# An antibody Fv against a DUF4411 family protein

Target, a DUF4411 family protein from Solirubrobacterales (possibly a single domain of it): MASFCLDTSFLVGAWVRSYPPDVFPGLWTALDALIEAGEVVSPEEVLNELSAKEDDLHEWAQGRPALFAQLDHAQMEATTAILGDYPRLVGELADRNRADPFVIALAVVRGLTVVTEERGGSDKRPKIPFVCGGVAIPCIDTLGFIRAQGLSF

Starting Fv: VH: QVQLVQSGAEVKKPGASVKVSCKVSGYTITKLFIHWVRQAPGKGLEWMGGFNRYIGKAIYAQKFQGRVTMTEDTSTDTAYMELSSLRSEDTAVYYCATLNTESKNRYALDPWGRGTLVTVSS VL: QSALTQPPSASGSPGQSVTISCTGTSSGGGNLEYVSWYQQHPGKAPKLMIYEVSKRPSGVPDRFSGSKSGNTASLTVSGLQAEDEADYYCSSAGLGSEPAVFGTGTKVTVL

The predicted pose of the binder on its target:
Amino acid sequence: MASFCLDTSFLVGAWVRSYPPDVFPGLWTALDALIEAGEVVSPEEVLNELSAKEDDLHEWAQGRPALFAQLDHAQMEATTAILGDYPRLVGELADRNRADPFVIALAVVRGLTVVTEERGGSDKRPKIPFVCGGVAIPCIDTLGFIRAQGLSF
Amino acid sequence: QVQLVQSGAEVKKPGASVKVSCKVSGYTITKLFIHWVRQAPGKGLEWMGGFNRYIGKAIYAQKFQGRVTMTEDTSTDTAYMELSSLRSEDTAVYYCATLNTESKNRYALDPWGRGTLVTVSS
Amino acid sequence: QSALTQPPSASGSPGQSVTISCTGTSSGGGNLEYVSWYQQHPGKAPKLMIYEVSKRPSGVPDRFSGSKSGNTASLTVSGLQAEDEADYYCSSAGLGSEPAVFGTGTKVTVL
């Protein structure tokens, strides 16, 4: 019964800059409750992206397998269609922003709102907010997510 | 150059249905995102819904749920909007418009059809 | 009940400038980075004038300009001409599955 799809930039941005858990433990406690309630989801490729650093955020994420959705056929079909229309969404060798098309695809397939700290984008340099508009799914930032959940710290 | 050619004006009685067509020329409809927008006389623009190719089905504004059906016929490159249980307040010009992924107008509707006037009167 | 609020009317004399605001409300029109503006003359389909806040399609004169600040987008029509008398609508991405939300509309009168 998820309502939100969380991307890598949300998790990294909140962990490192905006809401580090040593200063804002309330956000991360609320996020744990939302994960247990099944209100938030991420594609497993987000976990794969987080594993590149093997840091405390990656460890936090590994402890929460309920957050991550396994890739299925519907998601692969949506991912392929999205990359067909927005091939520059990932790097030329698929070495940067690898999870972004899977985030958008999962949100498309399940009718979710994407939560991201990415901003802007264009035809030449597509980013999650730009592509979400093109595929008709909503896209909000961290503050928008906090407000939608009625949270305050 | 994408063009959207709409069917002609229609007069209907309350309780009837209307089906408006929007033929795509100059492009393949399967690469477009056709939207339907209506405008009652003297009123603003109102989004009704559109066919979302990424989920393979139409998405409707909540106001029209249960009364509207949007379909596409890929063999004729034609989109259809059918509105049932018509009421006098459904009198409006009905537009099709597209979000063309090759036009670089991501959140912009361009081009528009010329509109189809549907009049509902007894 | 539109998520995007515009003034109902605006006016100016020929050669002057008119600015139309488009303000997002709480849950609607949340991504003003992709605001579009449409011009509509009576009996005609809307015409795209501005997309992505400030970009002009080919054939739209540069006296039509767009901008945003905070939760408000603006369309400015400078060098006002008689043919600019029309209705103007802003649009942005909607919430949920709605790909477009239209503003309430502004009637521009050239005095």

The starting site ran from the target's helical residues Ala81, Ile82, Asp85 and Val108, across Pro129 to Ala136, to a loop containing Gly120. The heavy chain covered the helical patch and Val135, with its Arg53 forming a salt bridge to Asp85. Light Tyr34 hydrogen-bonded to the target backbone at Gly120, Gly121 and Phe130.

Antibody residues are labelled heavy or light and numbered sequentially along each chain, and unlabelled residues belong to the target. The baseline means the best design so far. All structures and outcomes were computational predictions, untested by experiment.

## 1. Heavy Phe33Ile + light Gly29Val

The pair was predicted to harm binding. Heavy Phe33 in CDR-H1 had rested against Val135 and Ala136, while light Gly29 in CDR-L1 had no consistent contact. The variant gave no reliable pose. Losing the flat ring or restricting the light loop could each have been responsible.

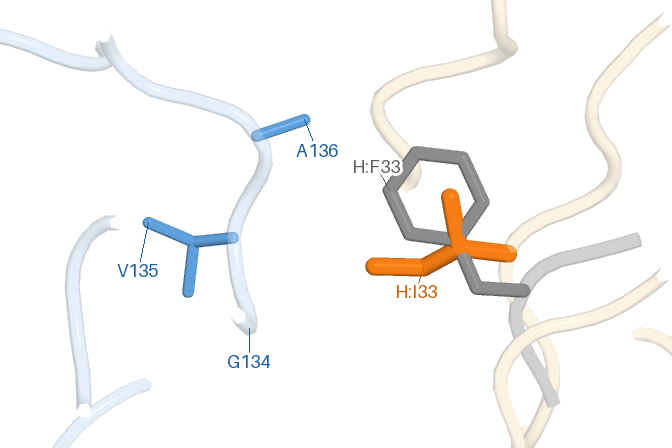
Heavy Phe33Ile near Gly134, Val135 and Ala136, with the old side chain gray, the new one orange and target residues blue. Here and below, any dashes link polar atoms that lie close in one sampled model; some don't hold up in repeat predictions, and the text doesn't count them.

## 2. Light Glu33Gln + light Gly96Ala

According to the prediction, this variant bound worse than the baseline. Light Glu33 in CDR-L1 had only grazed Gly120, as had light Gly96 in CDR-L3 with Pro138. One mutation removed a charge and the other added a methyl group, but the new pose was too uncertain to show which mattered.

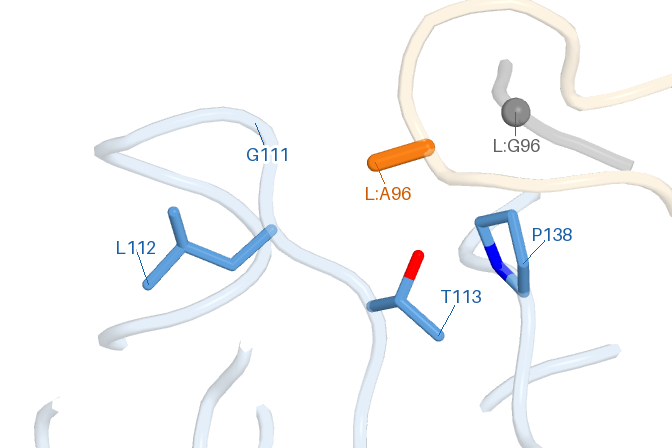
Light Gly96Ala near Thr113 and Pro138.

## 3. Heavy Tyr54His

The affinity of heavy Tyr54His was estimated to be far below the baseline's. The CDR-H2 tyrosine had packed against Ala81, Ile82, Asp85 and Val135 and hydrogen-bonded to Asp85. No dependable pose emerged with histidine. Its smaller, more polar ring probably could not both cover the hydrophobic patch and reach the carboxylate.

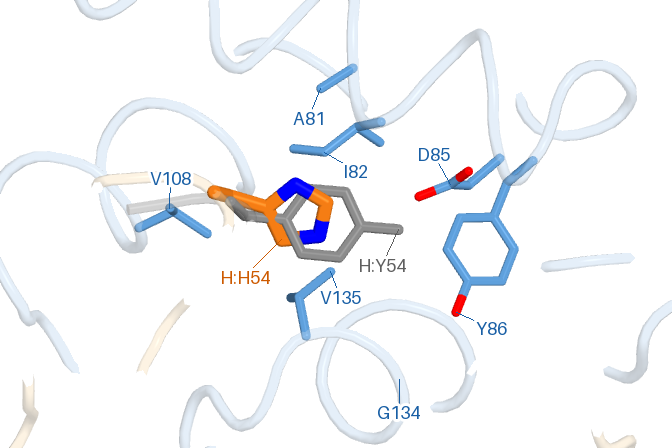
Heavy Tyr54His among Ala81, Ile82, Asp85, Val108 and Val135.

## 4. Light Glu33Arg + light Gly96Phe

In brief, the prediction for this pair was much worse binding. The marginal contacts with Gly120 and Pro138 gave way to a model with no credible placement. A positive charge near Arg119 might have been repelled, or the phenyl ring might have crowded CDR-L3, though neither effect was isolated.

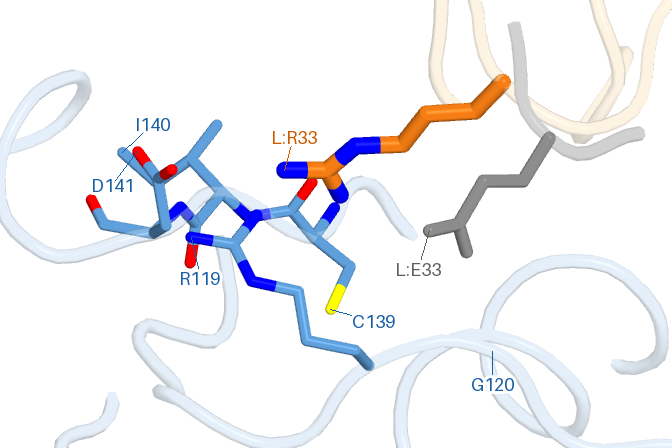
Light Glu33Arg overlaid on the earlier pose, near Arg119, Gly120 and Asp141.

## 5. Light Gly96Ala

With light Gly96Ala introduced alone, binding was expected to weaken. The pose was again uncertain, and the glycine's faint contact with Pro138 offered little explanation. In this version of the loop, the added methyl was enough for a predicted loss, so variant 2 could not be blamed on light Glu33Gln.

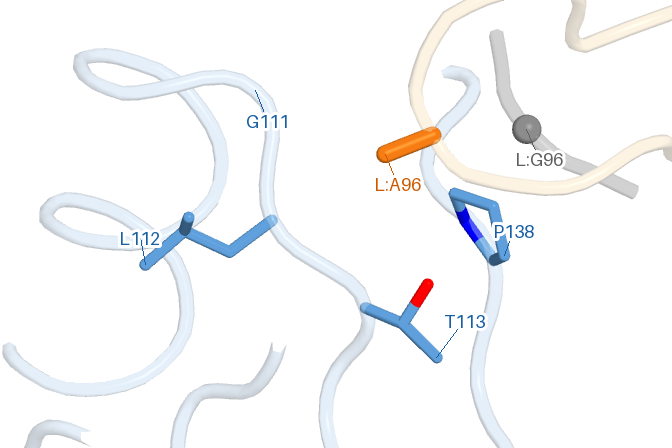
Light Gly96Ala beside Leu112, Thr113 and Pro138.

## 6. Heavy Arg106Pro + light Pro99Ile

For predicted binding, these mutations were beneficial, and the variant became the baseline. Heavy Arg106 in CDR-H3 had merely brushed Phe130, Gly133 and Gly134, whereas proline packed against them. In CDR-L3, light Ile99 extended the former proline's contact with Ala136 to Ile137 and Pro138.

The pose shifted, costing the packing of heavy Tyr54 on Asp85, heavy Lys104 on Asp123 and heavy Tyr107 on Gly133. Closer nonpolar contact plausibly outweighed those losses, but the credit could not be divided between the mutations.

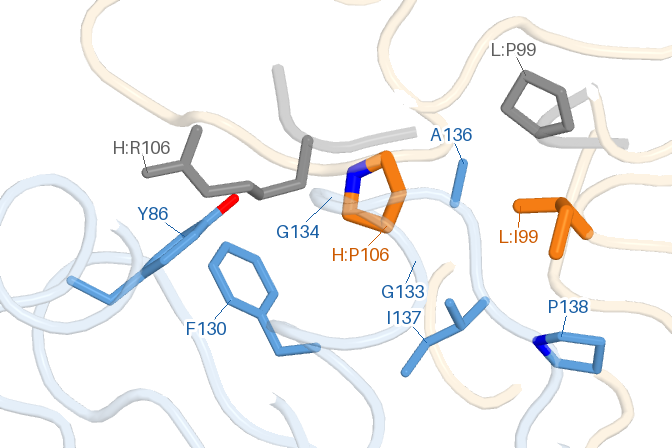
Heavy Arg106Pro and light Pro99Ile along Phe130, Gly133, Gly134 and Ala136 to Pro138.

## 7. Heavy Tyr54Leu + light Ser97Ile

The model had this variant binding far worse than the baseline. Heavy Tyr54 had covered Ala81, Ile82, Val108 and Val135 while still bonding to Asp85, and light Ser97 had only skimmed Pro138. No trustworthy pose remained. Leucine's lack of a hydroxyl was a likely cost, although the branched isoleucine in CDR-L3 could also have contributed.

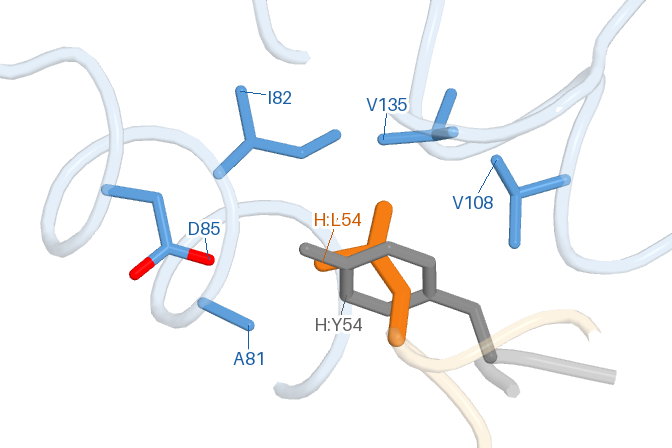
Heavy Tyr54Leu facing Ala81, Ile82, Asp85, Val108 and Val135.

## 8. Light Ser97Gly

Estimated affinity with light Ser97Gly was higher than the baseline's, and the mutation was carried forward. Glycine, like serine, hardly met Pro138. The gains lay elsewhere: heavy Leu99 packed against Ala136, and heavy Lys104 regained Asp123, with a salt bridge. A more flexible CDR-L3 may have let the whole Fv settle differently.

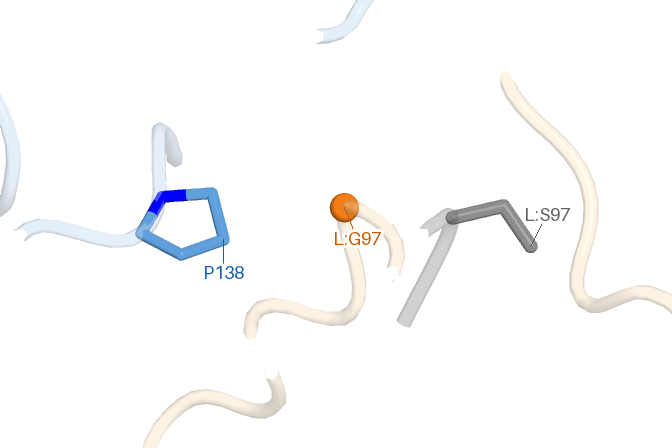
Light Ser97Gly near Pro138, with the earlier binder overlaid on the variant's pose.

## 9. Heavy Leu109Phe + light Gly28Asp

In a word, predicted binding was worse. Heavy position 109 in CDR-H3 had no lasting target contact with either side chain. Light position 28 in CDR-L1 went from no regular contact to brushing Asp141. Like charges may have been unfavorable there, but such sparse contacts did not explain the loss.

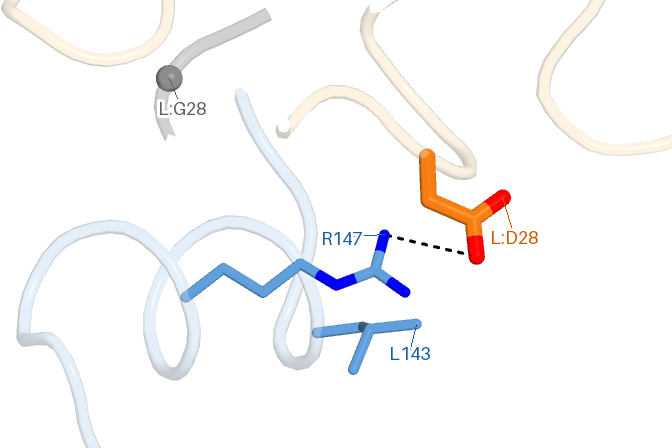
Light Gly28Asp near Leu143 and Arg147, with the earlier binder overlaid on the variant's pose.

## 10. Light Glu33Gln + light Leu95Gly

Introducing this pair was predicted to weaken binding sharply. Light Gln33 packed against Arg119, where glutamate had made no stable contact, but light Gly95 in CDR-L3 gave up the leucine's packing on Ile140 and Ala148.

Elsewhere, heavy Phe33 gained Gly134 and light Ile99 gained Pro138. Heavy Tyr54 lost Val108, heavy Leu99 lost Ala136, and heavy Lys104 lost a hydrogen bond to the Asp85 backbone. The new contacts apparently did not compensate for the old.

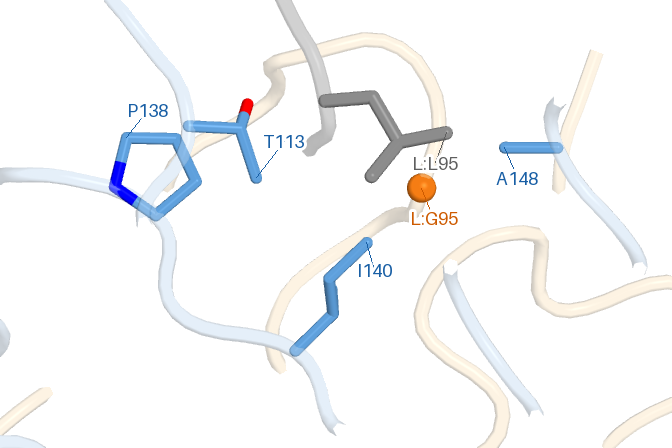
Light Leu95Gly near Pro138, Ile140 and Ala148.

## 11. Light Leu95Gly + light Gly96Ala

This combination benefited predicted binding and became the baseline. Light Gly95 again gave up the leucine's packing, only grazing Pro138 and Ile140, while light Ala96 reached Phe4 from a position that had lacked regular contact. The backbones of light Gly97 and light Ser26 formed hydrogen bonds to Thr113 and Arg147 respectively, and light Ile99 packed on Pro138. Heavy Lys104 lost its packing on Asp123 and Phe130, and heavy Tyr107 its bond to the Cys139 backbone.

Both mutations had appeared in losing variants, so context evidently mattered. With glycines on either side, the alanine may have been free to approach the target's strands.

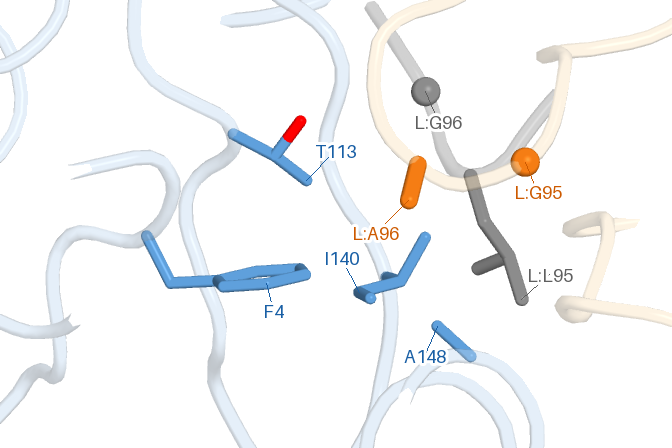
Light Leu95Gly and light Gly96Ala near Phe4, Thr113, Ile140 and Ala148, with the earlier binder overlaid on the variant's pose.

## 12. Light Gly28Asp

By the prediction, light Gly28Asp bound far worse than the baseline. Glycine had lain just within reach of Ile140 and Gly144, while aspartate held no consistent contact. Light Ile99 gained Ile137, but heavy Tyr107 lost its hydrogen bonds to the Gly133 and Ile137 backbones. As in variant 9, aspartate seemed ill suited here, perhaps because it altered CDR-L1 and with it the seating of the Fv.

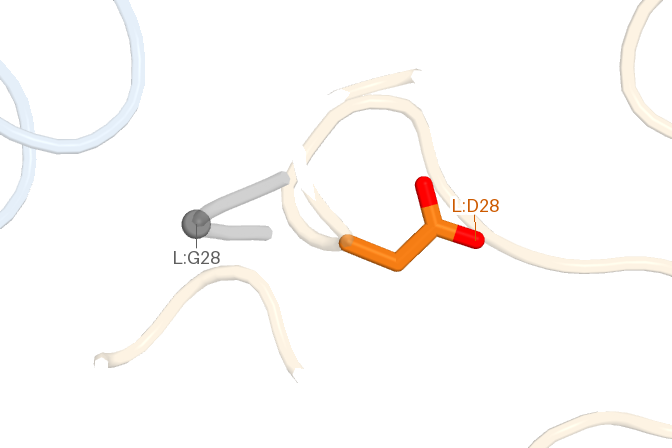
Light Gly28Asp, with the earlier binder overlaid on the variant's pose and no target residue close enough to draw.

## 13. Heavy Pro106Leu

Computed affinity for heavy Pro106Leu fell far below that of the baseline. Proline had sat against Phe130 and Gly133, and leucine yielded no convincing pose. Hydrophobicity alone therefore seemed insufficient. Proline's compact ring may have fitted this shallow surface while holding CDR-H3 in shape.

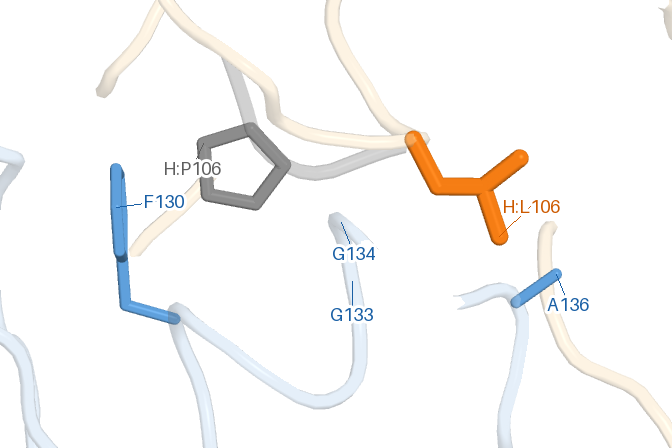
Heavy Pro106Leu beside Phe130, Gly133 and Gly134.

## 14. Light Gly28Asp + light Glu33Gln

The computed verdict on this pair was much worse binding. Light Gly28 had skirted Ile140 and Gly144, and light Glu33 had by now formed a hydrogen bond to the Gly120 backbone. The variant could not be placed reliably. Light Gly28Asp alone had already caused a large predicted loss, so the glutamine's share remained unknown.

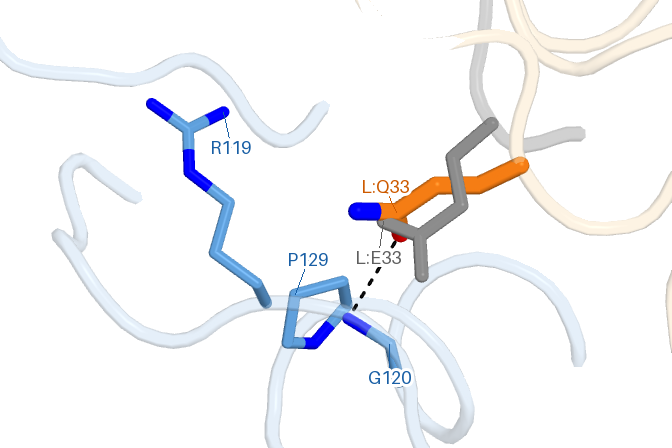
Light Glu33Gln near Arg119, Gly120 and Pro129.

## 15. Heavy Tyr54Leu + light Gly28Tyr

With these mutations introduced, binding was expected to weaken greatly. Heavy Leu54 kept Ile82 and Val135 but lost Ala81, Val108 and the hydrogen bond to Asp85. Light Tyr28 packed against Ile140, which glycine had only grazed.

New hydrogen bonds reached the target backbone from heavy Tyr107 (Pro129, Gly133) and light Tyr34 (Gly121). However, heavy Ile55 lost Val109, and heavy Lys104 lost Asp85 and Tyr86. A loosened hold on the helical patch was a plausible cause, though neither mutation was tested alone.

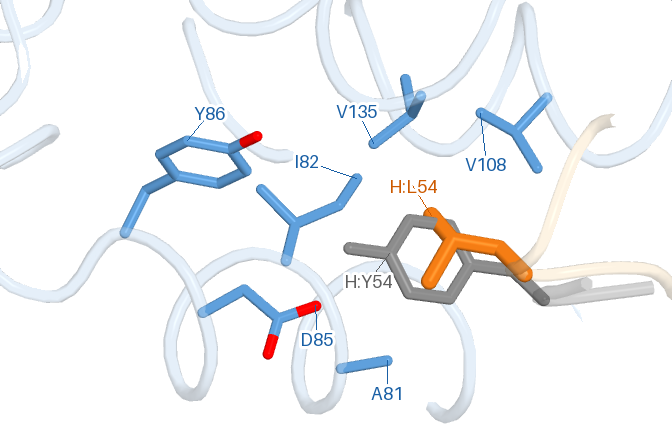
Heavy Tyr54Leu among Ala81, Ile82, Asp85, Val108 and Val135.

## The final design

Variant 11 was the best overall, carrying heavy Arg106Pro + light Leu95Gly + light Gly96Ala + light Ser97Gly + light Pro99Ile. It was predicted to bind far better than the start, with moderate confidence in the modelled interface.

Final Fv: VH: QVQLVQSGAEVKKPGASVKVSCKVSGYTITKLFIHWVRQAPGKGLEWMGGFNRYIGKAIYAQKFQGRVTMTEDTSTDTAYMELSSLRSEDTAVYYCATLNTESKNPYALDPWGRGTLVTVSS VL: QSALTQPPSASGSPGQSVTISCTGTSSGGGNLEYVSWYQQHPGKAPKLMIYEVSKRPSGVPDRFSGSKSGNTASLTVSGLQAEDEADYYCSSAGGAGEIAVFGTGTKVTVL

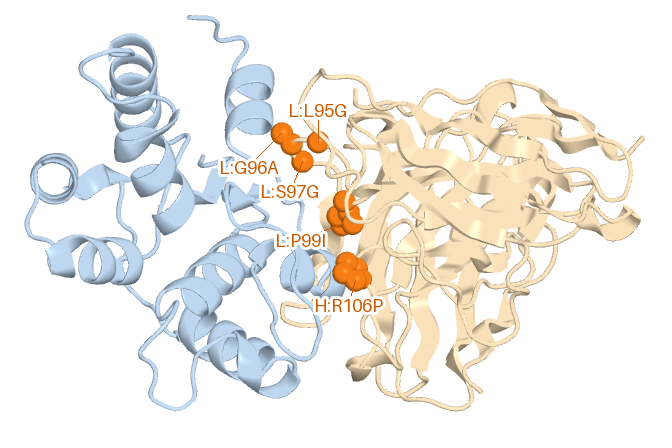
The final complex, with the target pale blue, the binder pale orange and side chains that differ from the start as orange spheres.

## What this target wants from a binder

The predictions favored tyrosine at heavy 54, with its ring over Ala81, Ile82, Val108 and Val135 and its hydroxyl able to bond to Asp85. Around it, heavy Arg53 paired with Asp85, heavy Ile55 covered Val108 and Val109, and heavy Phe33 and heavy Asn52 held Val135. At Phe130 and Gly133 they favored a compact proline at heavy 106. Nearby, heavy Tyr107, light Glu33 and light Tyr34 bonded to the target backbone, although their individual importance was not established.

In CDR-L3, the models preferred a small Gly-Ala-Gly stretch at light 95 to 97 facing Phe4 and Thr113, with a nonpolar isoleucine at light 99 over Ala136 and Pro138. These residues are best treated as a set, since light Gly96Ala had been unfavorable in the original loop.

The clearest changes to avoid, each predicted to be harmful alone, were histidine at heavy 54, leucine at heavy 106 and aspartate at light 28. Leucine at heavy 54 and replacements of light Glu33 also appeared only in losing variants, but always alongside another mutation.